# Reviewing a nanobody against a HepT-like ribonuclease domain

The surface under review is a mostly helical patch, mixing nonpolar and charged side chains, on a HepT-like ribonuclease domain-containing protein from the Terrabacteria group. A nanobody covers it with all three CDR loops and some framework.

Target: MSRRSQESYLWDIADSCRAILEFTQGRSFSDYKEDRMLRRAVERELSIVGEAVSQAARRFPEMEQYIGDVRQIVGFRNRIIHAYADVDPAIIWGIVRNEVPPLLEMAEALLGERP

Starting nanobody: QVQLVESGGGLVQAGGSLRLSCAASGITSGIEFTGWYRQAPGKERELVAGIFYLEDEIYYADSVKGRFTISRDNAKNTVYLQMNSLKPEDTAVYYCAAEVFSGGYKEYWGQGTQVTVSS

Structure prediction before any mutation:
């Protein structure tokens, strides 16, 4: 069975970050809070991002210097995964607005997709 | 570290007004969201108003829209909740919370201030 490459993890990170930004484009926090389908979609994509970051850091320890503090990103994913009932939508929205864009920029830069 | 101190709570008659203050101290430059939450005895804590700092996006719960106004004074690192037309149903402990995303996710809570609205 083939091992996943570093680029394969970066692709997953970029793909899911793009999806989150697409899903939330033109939406307000009130829109996000009131739309259960949107919340579940964003939570699912963030879970994918966190898992990809966690696995990439485990498999390629040198990646920590590029994706920041792995503990922060893993803690972020763990919060989403373990808070099955009422994850405060303000937490997720804050992450989407403040953390997702820089993470996408980093992943694109490492993949050579920078504009 | 961030420390949050609420003030301005108290007893007020229905129809009255109160202004809550949430003063932040410590390393506050990384705060990206401040919200006012309330919790009545036996109820779950709920977000009633919040400010996301990136674009000054303001949120109000439906139960307080038109009656409550959130604002911030960046010079004093303080967020206010002006509560007008108060109802007995607004009786709760009000907490402010701040979210910091710099270097990861961190959440800070004040100790709460009691608001009691008598009929």
């Amino acid at each position: 069975m083939s091992r996943r490459s570093q680029e394969s993890y970066l692709w997953d990170i970029a793909d899911s970050c793009r999806a989150i930004l697409e899903f939330t484009q033109g939406r307000s926090f009130s829109d996000y809070k009131e739309d259960r389908m949107l919340r579940r979609a964003v939570e699912r994509e963030l879970s994918i991002v966190g898992e990809a970051v966690s696995q990439a850091a485990r498999r390629f320890p040198e990646m920590e210097q590029y994706i920041g503090d792995v503990r922060q990103i893993v803690g972020f994913r763990n919060r989403i995964i373990h808070a099955y009932a009422d994850v405060d939508p303000a937490i997720i929205w804050g992450i989407v607005r403040n953390e997702v864009p820089p993470l996408l920029e980093m992943a694109e830069a490492l993949l050579g997709e920078r504009p | 570290q961030v420390q949050l101190v609420e003030s301005g709570g108290g007893l007020v008659q229905a129809g009255g007004s109160l202004r809550l203050s949430c003063a932040a101290s410590g390393i506050t430059s990384g705060i990206e969201f401040t919200g006012w939450y309330r919790q009545a005895p036996g109820k779950e804590r709920e977000l009633v108003a919040g400010i996301f700092y990136l674009e000054d996006e303001i949120y109000y719960a439906d139960s307080v829209k038109g009656r409550f106004t959130i604002s911030r004074d960046n010079a004093k690192n303080t967020v206010y909740l002006q509560m007008n037309s108060l109802k007995p149903e607004d009786t709760a402990v009000y907490y402010c919370a701040a979210e910091v995303f710099s270097g990861g996710y961190k959440e800070y809570w004040g100790q709460g201030t009691q608001v009691t609205v008598s009929s």

All structures and binding outcomes here are computed, and none has been measured. Numbering is sequential along each chain and follows no antibody scheme. Each candidate modifies the incumbent, the best design so far, and its changes are kept only if it takes over.

## 1. p.Glu55Trp

Binder Glu55, in CDR2, forms a salt bridge with target Arg97. Grafting p.Glu55Trp onto the incumbent greatly loosens its predicted grip. No reliable pose emerges, so whether lost charge or added bulk is responsible stays open.

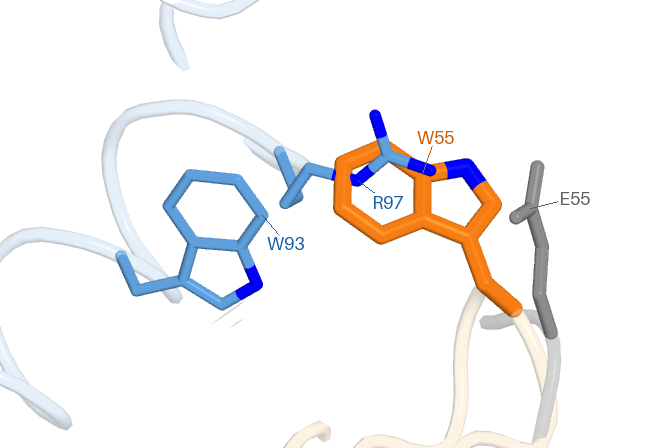
p.Glu55Trp overlaid on the earlier pose near Trp93 and Arg97, with the old side chain gray, the new one orange and target residues blue. These views use one predicted model apiece and draw its polar contacts as dashes; the text follows the consensus of the predictions, so the two can differ.

## 2. p.Ser102Tyr and p.Tyr105Trp

In CDR3, Ser102 grazes target Glu99, while Tyr105 rests against target Arg79 and Ile91. Computationally, this candidate binds favorably and becomes the incumbent. Tyr102 finds no lasting partner. Trp105 adds target Phe76 and Ile95, plus a backbone hydrogen bond to Arg79. The larger ring may cover more nonpolar surface, but neither change is isolated here.

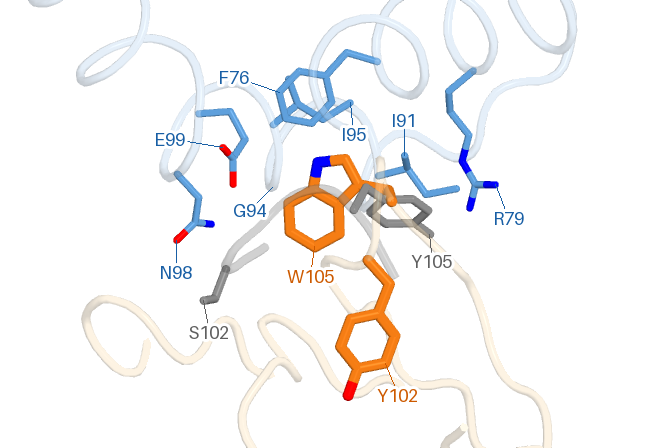
p.Tyr105Trp and p.Ser102Tyr with target Phe76, Arg79, Ile91 and Ile95.

## 3. p.Glu57Tyr

Consider p.Glu57Tyr in CDR2, where the glutamate hydrogen-bonds to the target's Phe29 backbone and Trp93 and pairs with Arg97. Predicted affinity falls sharply, and the candidate cannot be placed with confidence. A phenol probably cannot serve three partners as the carboxylate does.

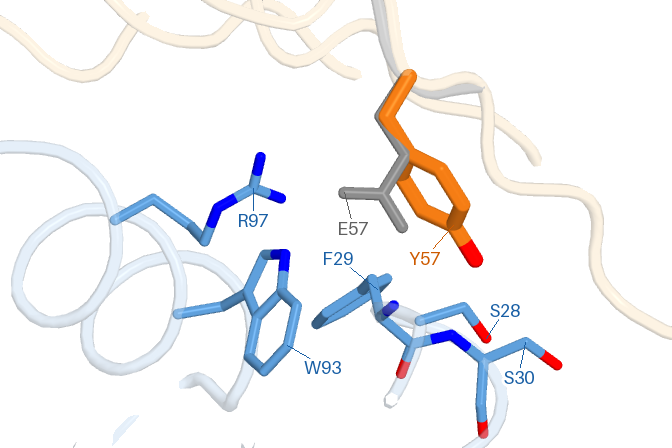
p.Glu57Tyr overlaid on the earlier pose near target Phe29, Trp93 and Arg97.

## 4. p.Glu99Ile

The binder's Glu99, in CDR3, touches target Ile91 and hydrogen-bonds to its backbone, close to the likewise negative Asp88. With p.Glu99Ile adopted, the target is expected to be held more tightly, and the change is kept. Ile99 lies against target Ala90 and Ile91, and binder Glu107 no longer crowds Asp88. Trading repulsion for nonpolar contact likely outweighs the lost hydrogen bond.

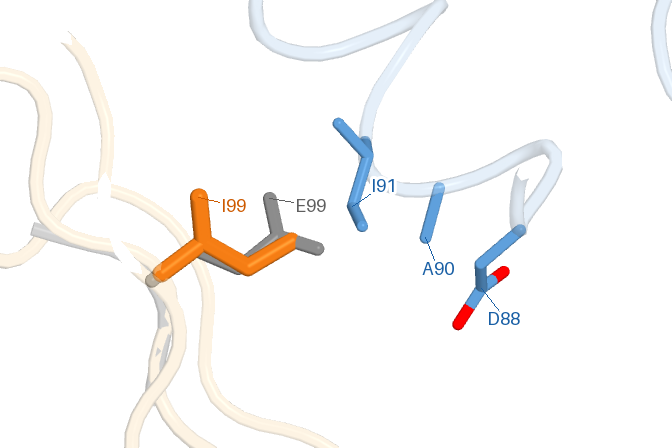
p.Glu99Ile with target Asp88, Ala90 and Ile91.

## 5. p.Trp105Tyr

Binder Trp105 now leans on target Phe76, Arg79 and Ile95. Restoring tyrosine leaves the modelled grip about unchanged, so tryptophan stays. Tyr105 meets Phe76 and Ile91, and binder Phe101 also reaches Ile91. Either ring seems adequate here, which cautions against crediting tryptophan alone for candidate 2.

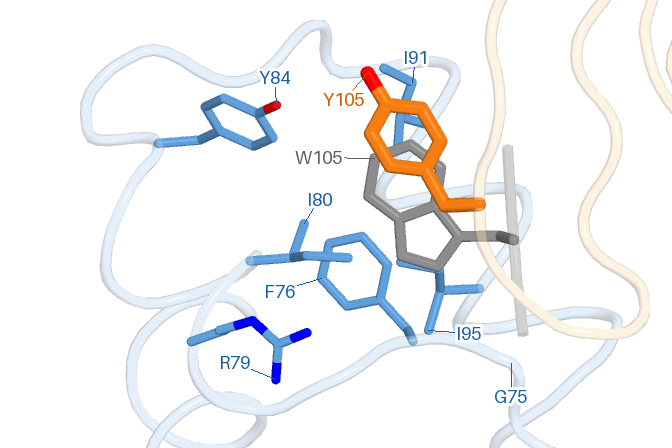
p.Trp105Tyr with target Phe76, Arg79, Ile91 and Ile95.

## 6. p.Leu54Met and p.Tyr59Asn

In CDR2, Leu54 contacts target Arg97, and Tyr59 spans target Phe29, Ser30 and Lys33. The double change is computed to bind far less well than the incumbent. Met54 only brushes Arg97 and Asn98. Asn59 retains Phe29 and hydrogen-bonds to Lys33, but loses Ser30. CDR3 gains contacts with target Ile91 and Glu99 while giving up Ala90. Thinner CDR2 packing may be the cost, though either change could be responsible.

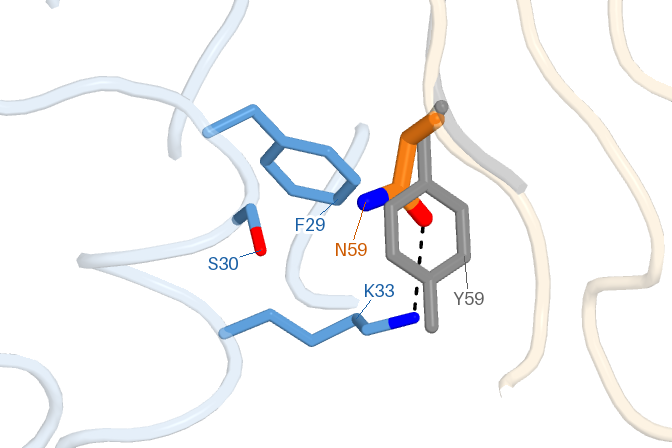
p.Tyr59Asn with target Phe29, Ser30 and Lys33.

## 7. p.Glu57Leu and p.Glu107Leu

Consider replacing two binder glutamates with leucine: Glu57, bonded to target Phe29, Trp93 and Arg97, and CDR3's Glu107, which pairs with target Arg79 and touches Ile91. Predicted affinity is much lower, with no dependable pose. Leucine can make none of those polar bonds, though the two losses cannot be separated.

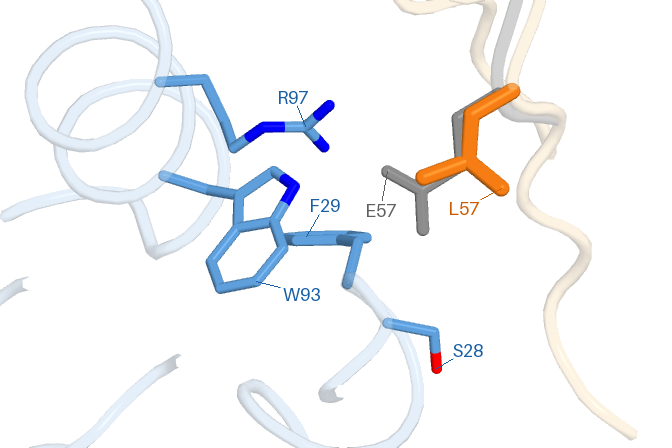
p.Glu57Leu overlaid on the earlier pose near target Phe29, Trp93 and Arg97.

## 8. p.Tyr59Arg

Binder Tyr59 covers target Phe29, Ser30 and Lys33. Should p.Tyr59Arg be adopted, the predicted hold is far weaker. The model settles on no clear arrangement. Arginine plausibly suffers from lacking a ring and from bringing positive charge near Lys33.

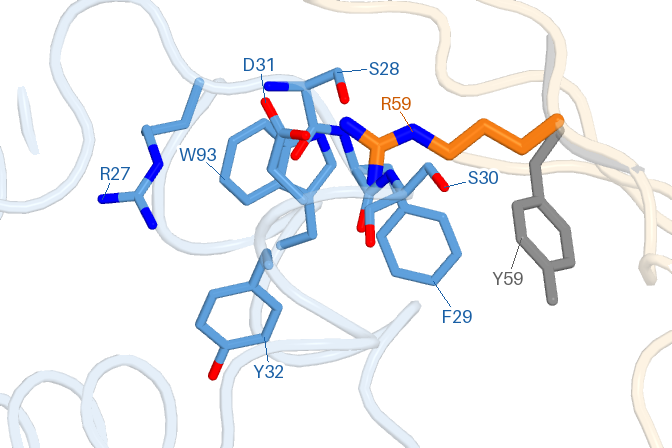
p.Tyr59Arg overlaid on the earlier pose near target Phe29, Ser30 and Tyr32.

## 9. p.Glu107Gln

Binder Glu107 holds a salt bridge to target Arg79 and touches Ile91. Grafting in glutamine improves the predicted grip, giving a new incumbent. Gln107 gives up the bridge and hydrogen-bonds to target Asp88. An amide can donate to that carboxylate where glutamate cannot, which may suit the site better.

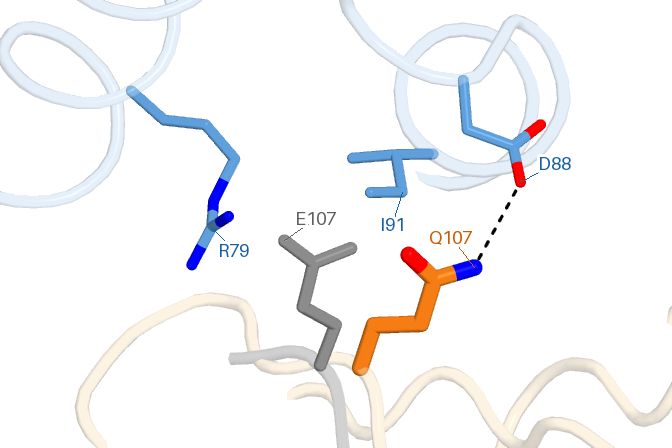
p.Glu107Gln with target Arg79, Asp88 and Ile91.

## 10. p.Phe33Val and p.Ile99Phe

The binder's Phe33, in CDR1, and Ile99 both touch target Ala90, with Ile99 also on Ile91. Computationally, this candidate compares very unfavorably with the incumbent and has no trustworthy pose. Shrinking one side chain while enlarging the other may spoil their fit around Ala90, but neither is tested alone.

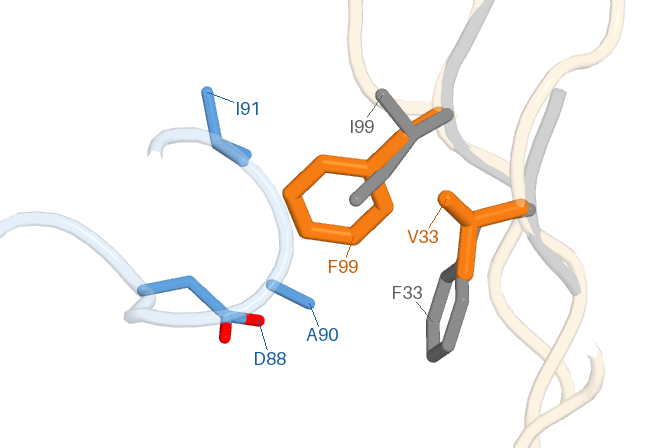
p.Ile99Phe and p.Phe33Val overlaid on the earlier pose near target Asp88, Ala90 and Ile91.

## 11. p.Glu57Phe and p.Trp105Asp

Consider changing binder Glu57, with its three polar links, together with Trp105, now against target Arg79, Gly94, Ile95 and Glu99. Expected affinity drops steeply, and the placement is uncertain. Phenylalanine cannot keep those links, and aspartate replaces a broad ring with negative charge near target Glu99. Either could account for the loss.

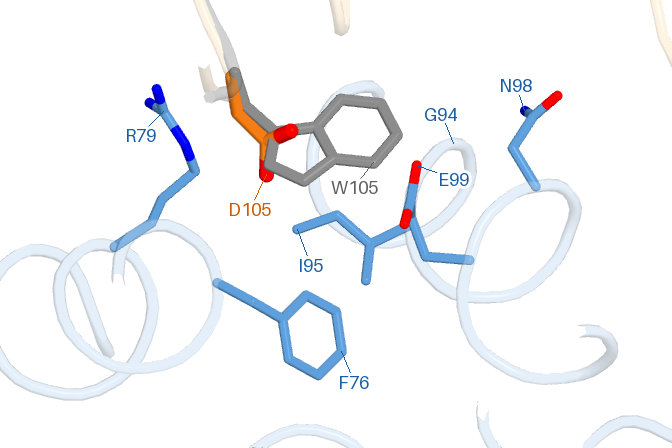
p.Trp105Asp overlaid on the earlier pose near target Arg79, Gly94, Ile95 and Glu99.

## 12. p.Glu57Ile

Here binder Glu57, still linked to target Phe29, Trp93 and Arg97, changes alone. With isoleucine, the target is predicted to be held much more weakly. Ile57 makes no persistent contact. Since aliphatic and aromatic replacements both fare badly, the missing carboxylate is a likelier cause than size.

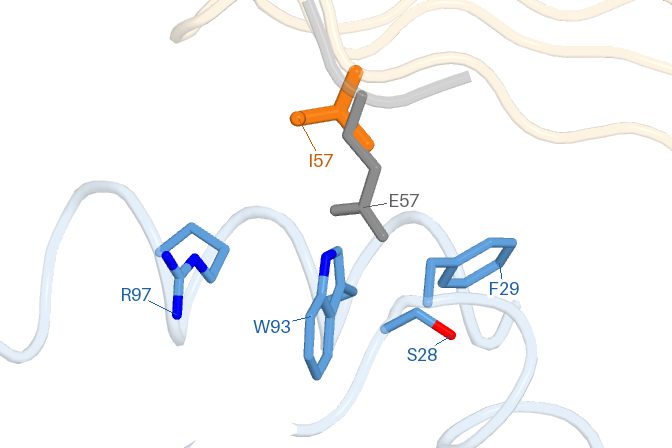
p.Glu57Ile with target Phe29, Trp93 and Arg97.

## 13. p.Lys106Tyr

Lys106, in CDR3, has no regular partner on the target. Grafting in tyrosine leaves the computed grip much the same, and the incumbent stands. Tyr106 is equally unengaged, which probably explains the indifference.

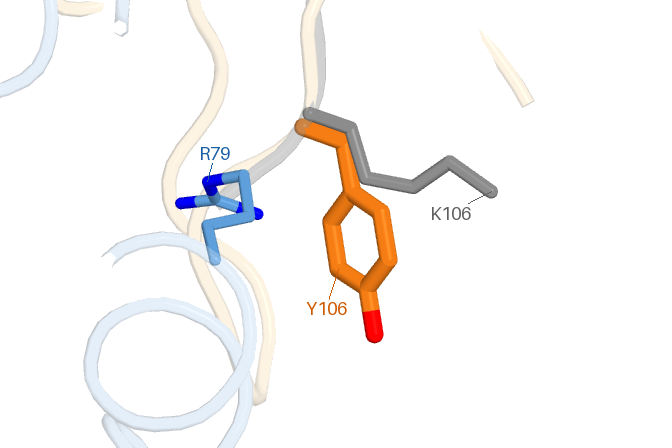
p.Lys106Tyr with target Arg79.

## 14. p.Phe101Ala

Phe101, in CDR3, sits against target Gly94. The binder carrying alanine is computed to bind better and takes over as incumbent. Ala101 merely skims target Gln72, while binder Leu54 gains Asn98. Removing the ring may let neighbors settle closer, though the contacts explain little of the gain.

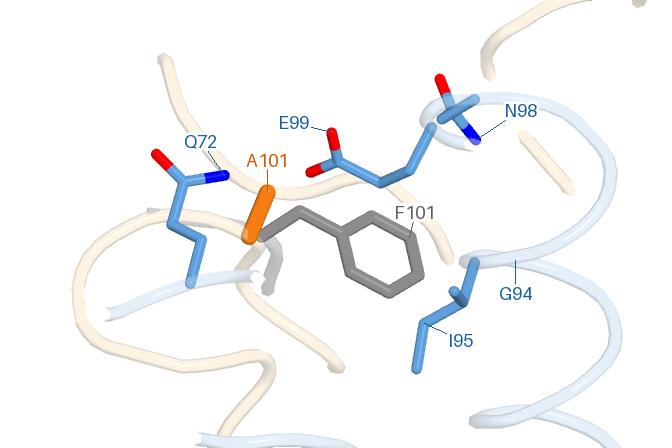
p.Phe101Ala with target Gln72, Gly94, Ile95 and Asn98.

## 15. p.Tyr59Phe

Consider removing just the hydroxyl from binder Tyr59, which lies across target Phe29, Ser30 and Lys33. Predicted affinity is neither clearly raised nor lowered, so tyrosine remains. Phe59 keeps all three contacts, suggesting that the ring does the work.

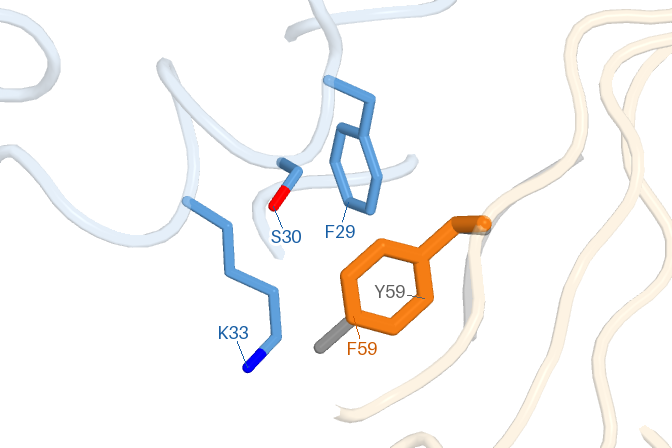
p.Tyr59Phe with target Phe29, Ser30 and Lys33.

## 16. p.Tyr59His and p.Trp105Thr

Binder Tyr59 has the same three partners. Trp105 covers target Gly94, Ile95, Asn98 and Glu99, with hydrogen bonds to Arg79 and Glu99. Should both changes be adopted, the modelled hold is far weaker.

His59 keeps its partners and adds a hydrogen bond to Ser30. Thr105 retains Gly94, Ile95 and Glu99 and bonds to target Gln72, but loses Arg79 and Asn98. Binder Glu32, Leu47 and Glu57 gain contacts, yet Leu54 leaves target Arg97 and Asn98, and Glu57 loses Trp93. The new bonds apparently cannot repay these losses, and neither change can be singled out.

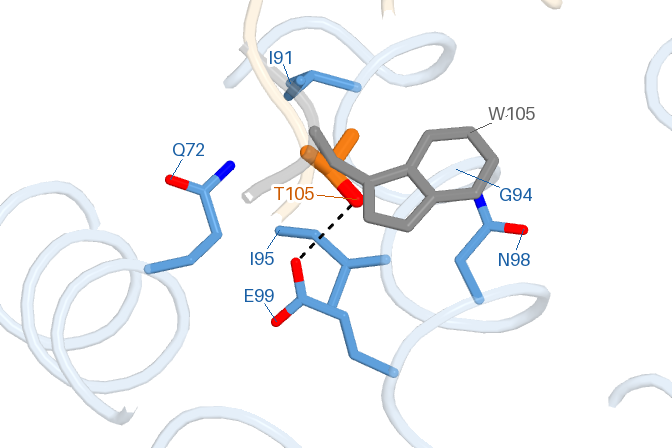
p.Trp105Thr with the old binder overlaid on the new pose, near target Gln72, Gly94, Ile95 and Glu99.

## 17. p.Leu54Ile and p.Glu55Tyr

Binder Leu54 contacts target Arg97 and Asn98, and Glu55 pairs with Arg97. Grafting in both changes leaves the predicted grip about level, and neither is kept. Ile54 preserves both contacts, while Tyr55 lies against Arg97. The salt bridge thus looks replaceable in this setting, so candidate 1 may reflect tryptophan's bulk more than lost charge.

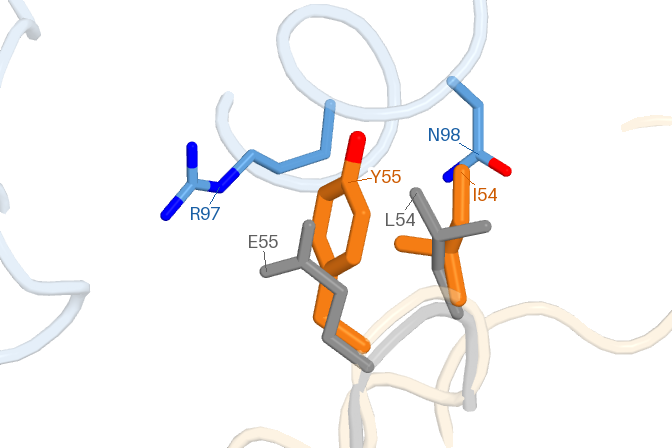
p.Leu54Ile and p.Glu55Tyr with target Arg97 and Asn98.

## The resulting design

Candidate 14 is the overall best, carrying p.Glu99Ile, p.Phe101Ala, p.Ser102Tyr, p.Tyr105Trp and p.Glu107Gln, all in CDR3. It is predicted to bind far better than the starting nanobody, with a confidently modelled interface.

Final nanobody: QVQLVESGGGLVQAGGSLRLSCAASGITSGIEFTGWYRQAPGKERELVAGIFYLEDEIYYADSVKGRFTISRDNAKNTVYLQMNSLKPEDTAVYYCAAIVAYGGWKQYWGQGTQVTVSS

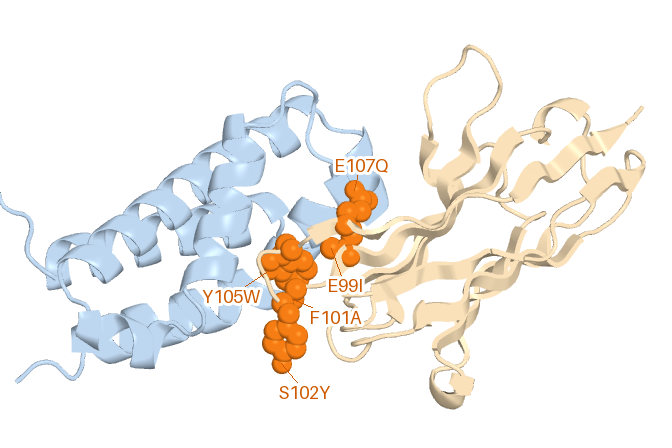
The whole final complex, with the target pale blue, the binder pale orange and side chains that differ from the start as orange spheres.

## What this target wants

The predictions favor keeping CDR2's core: glutamate at binder position 57, bonded to the target's Phe29 backbone and Trp93, and tyrosine or phenylalanine at 59, across target Phe29, Ser30 and Lys33. Leucine or isoleucine suits 54, against target Arg97 and Asn98. Binder Tyr37, Leu47 and Phe52 also line the interface but are untested.

Near target Asp88, the predictions favor neutral side chains: isoleucine at binder 99, against Ala90 and Ile91, and glutamine at 107 as a hydrogen-bond donor. They also favor a large aromatic at 105 and alanine over phenylalanine at 101, while 106 appears tolerant.

They argue against hydrophobic or aromatic replacements at 57, arginine at 59, tryptophan at 55 and acidic side chains beside target Asp88. Small polar residues at 59 or 105, and valine at 33 with phenylalanine at 99, also look risky, though that evidence comes only from paired changes.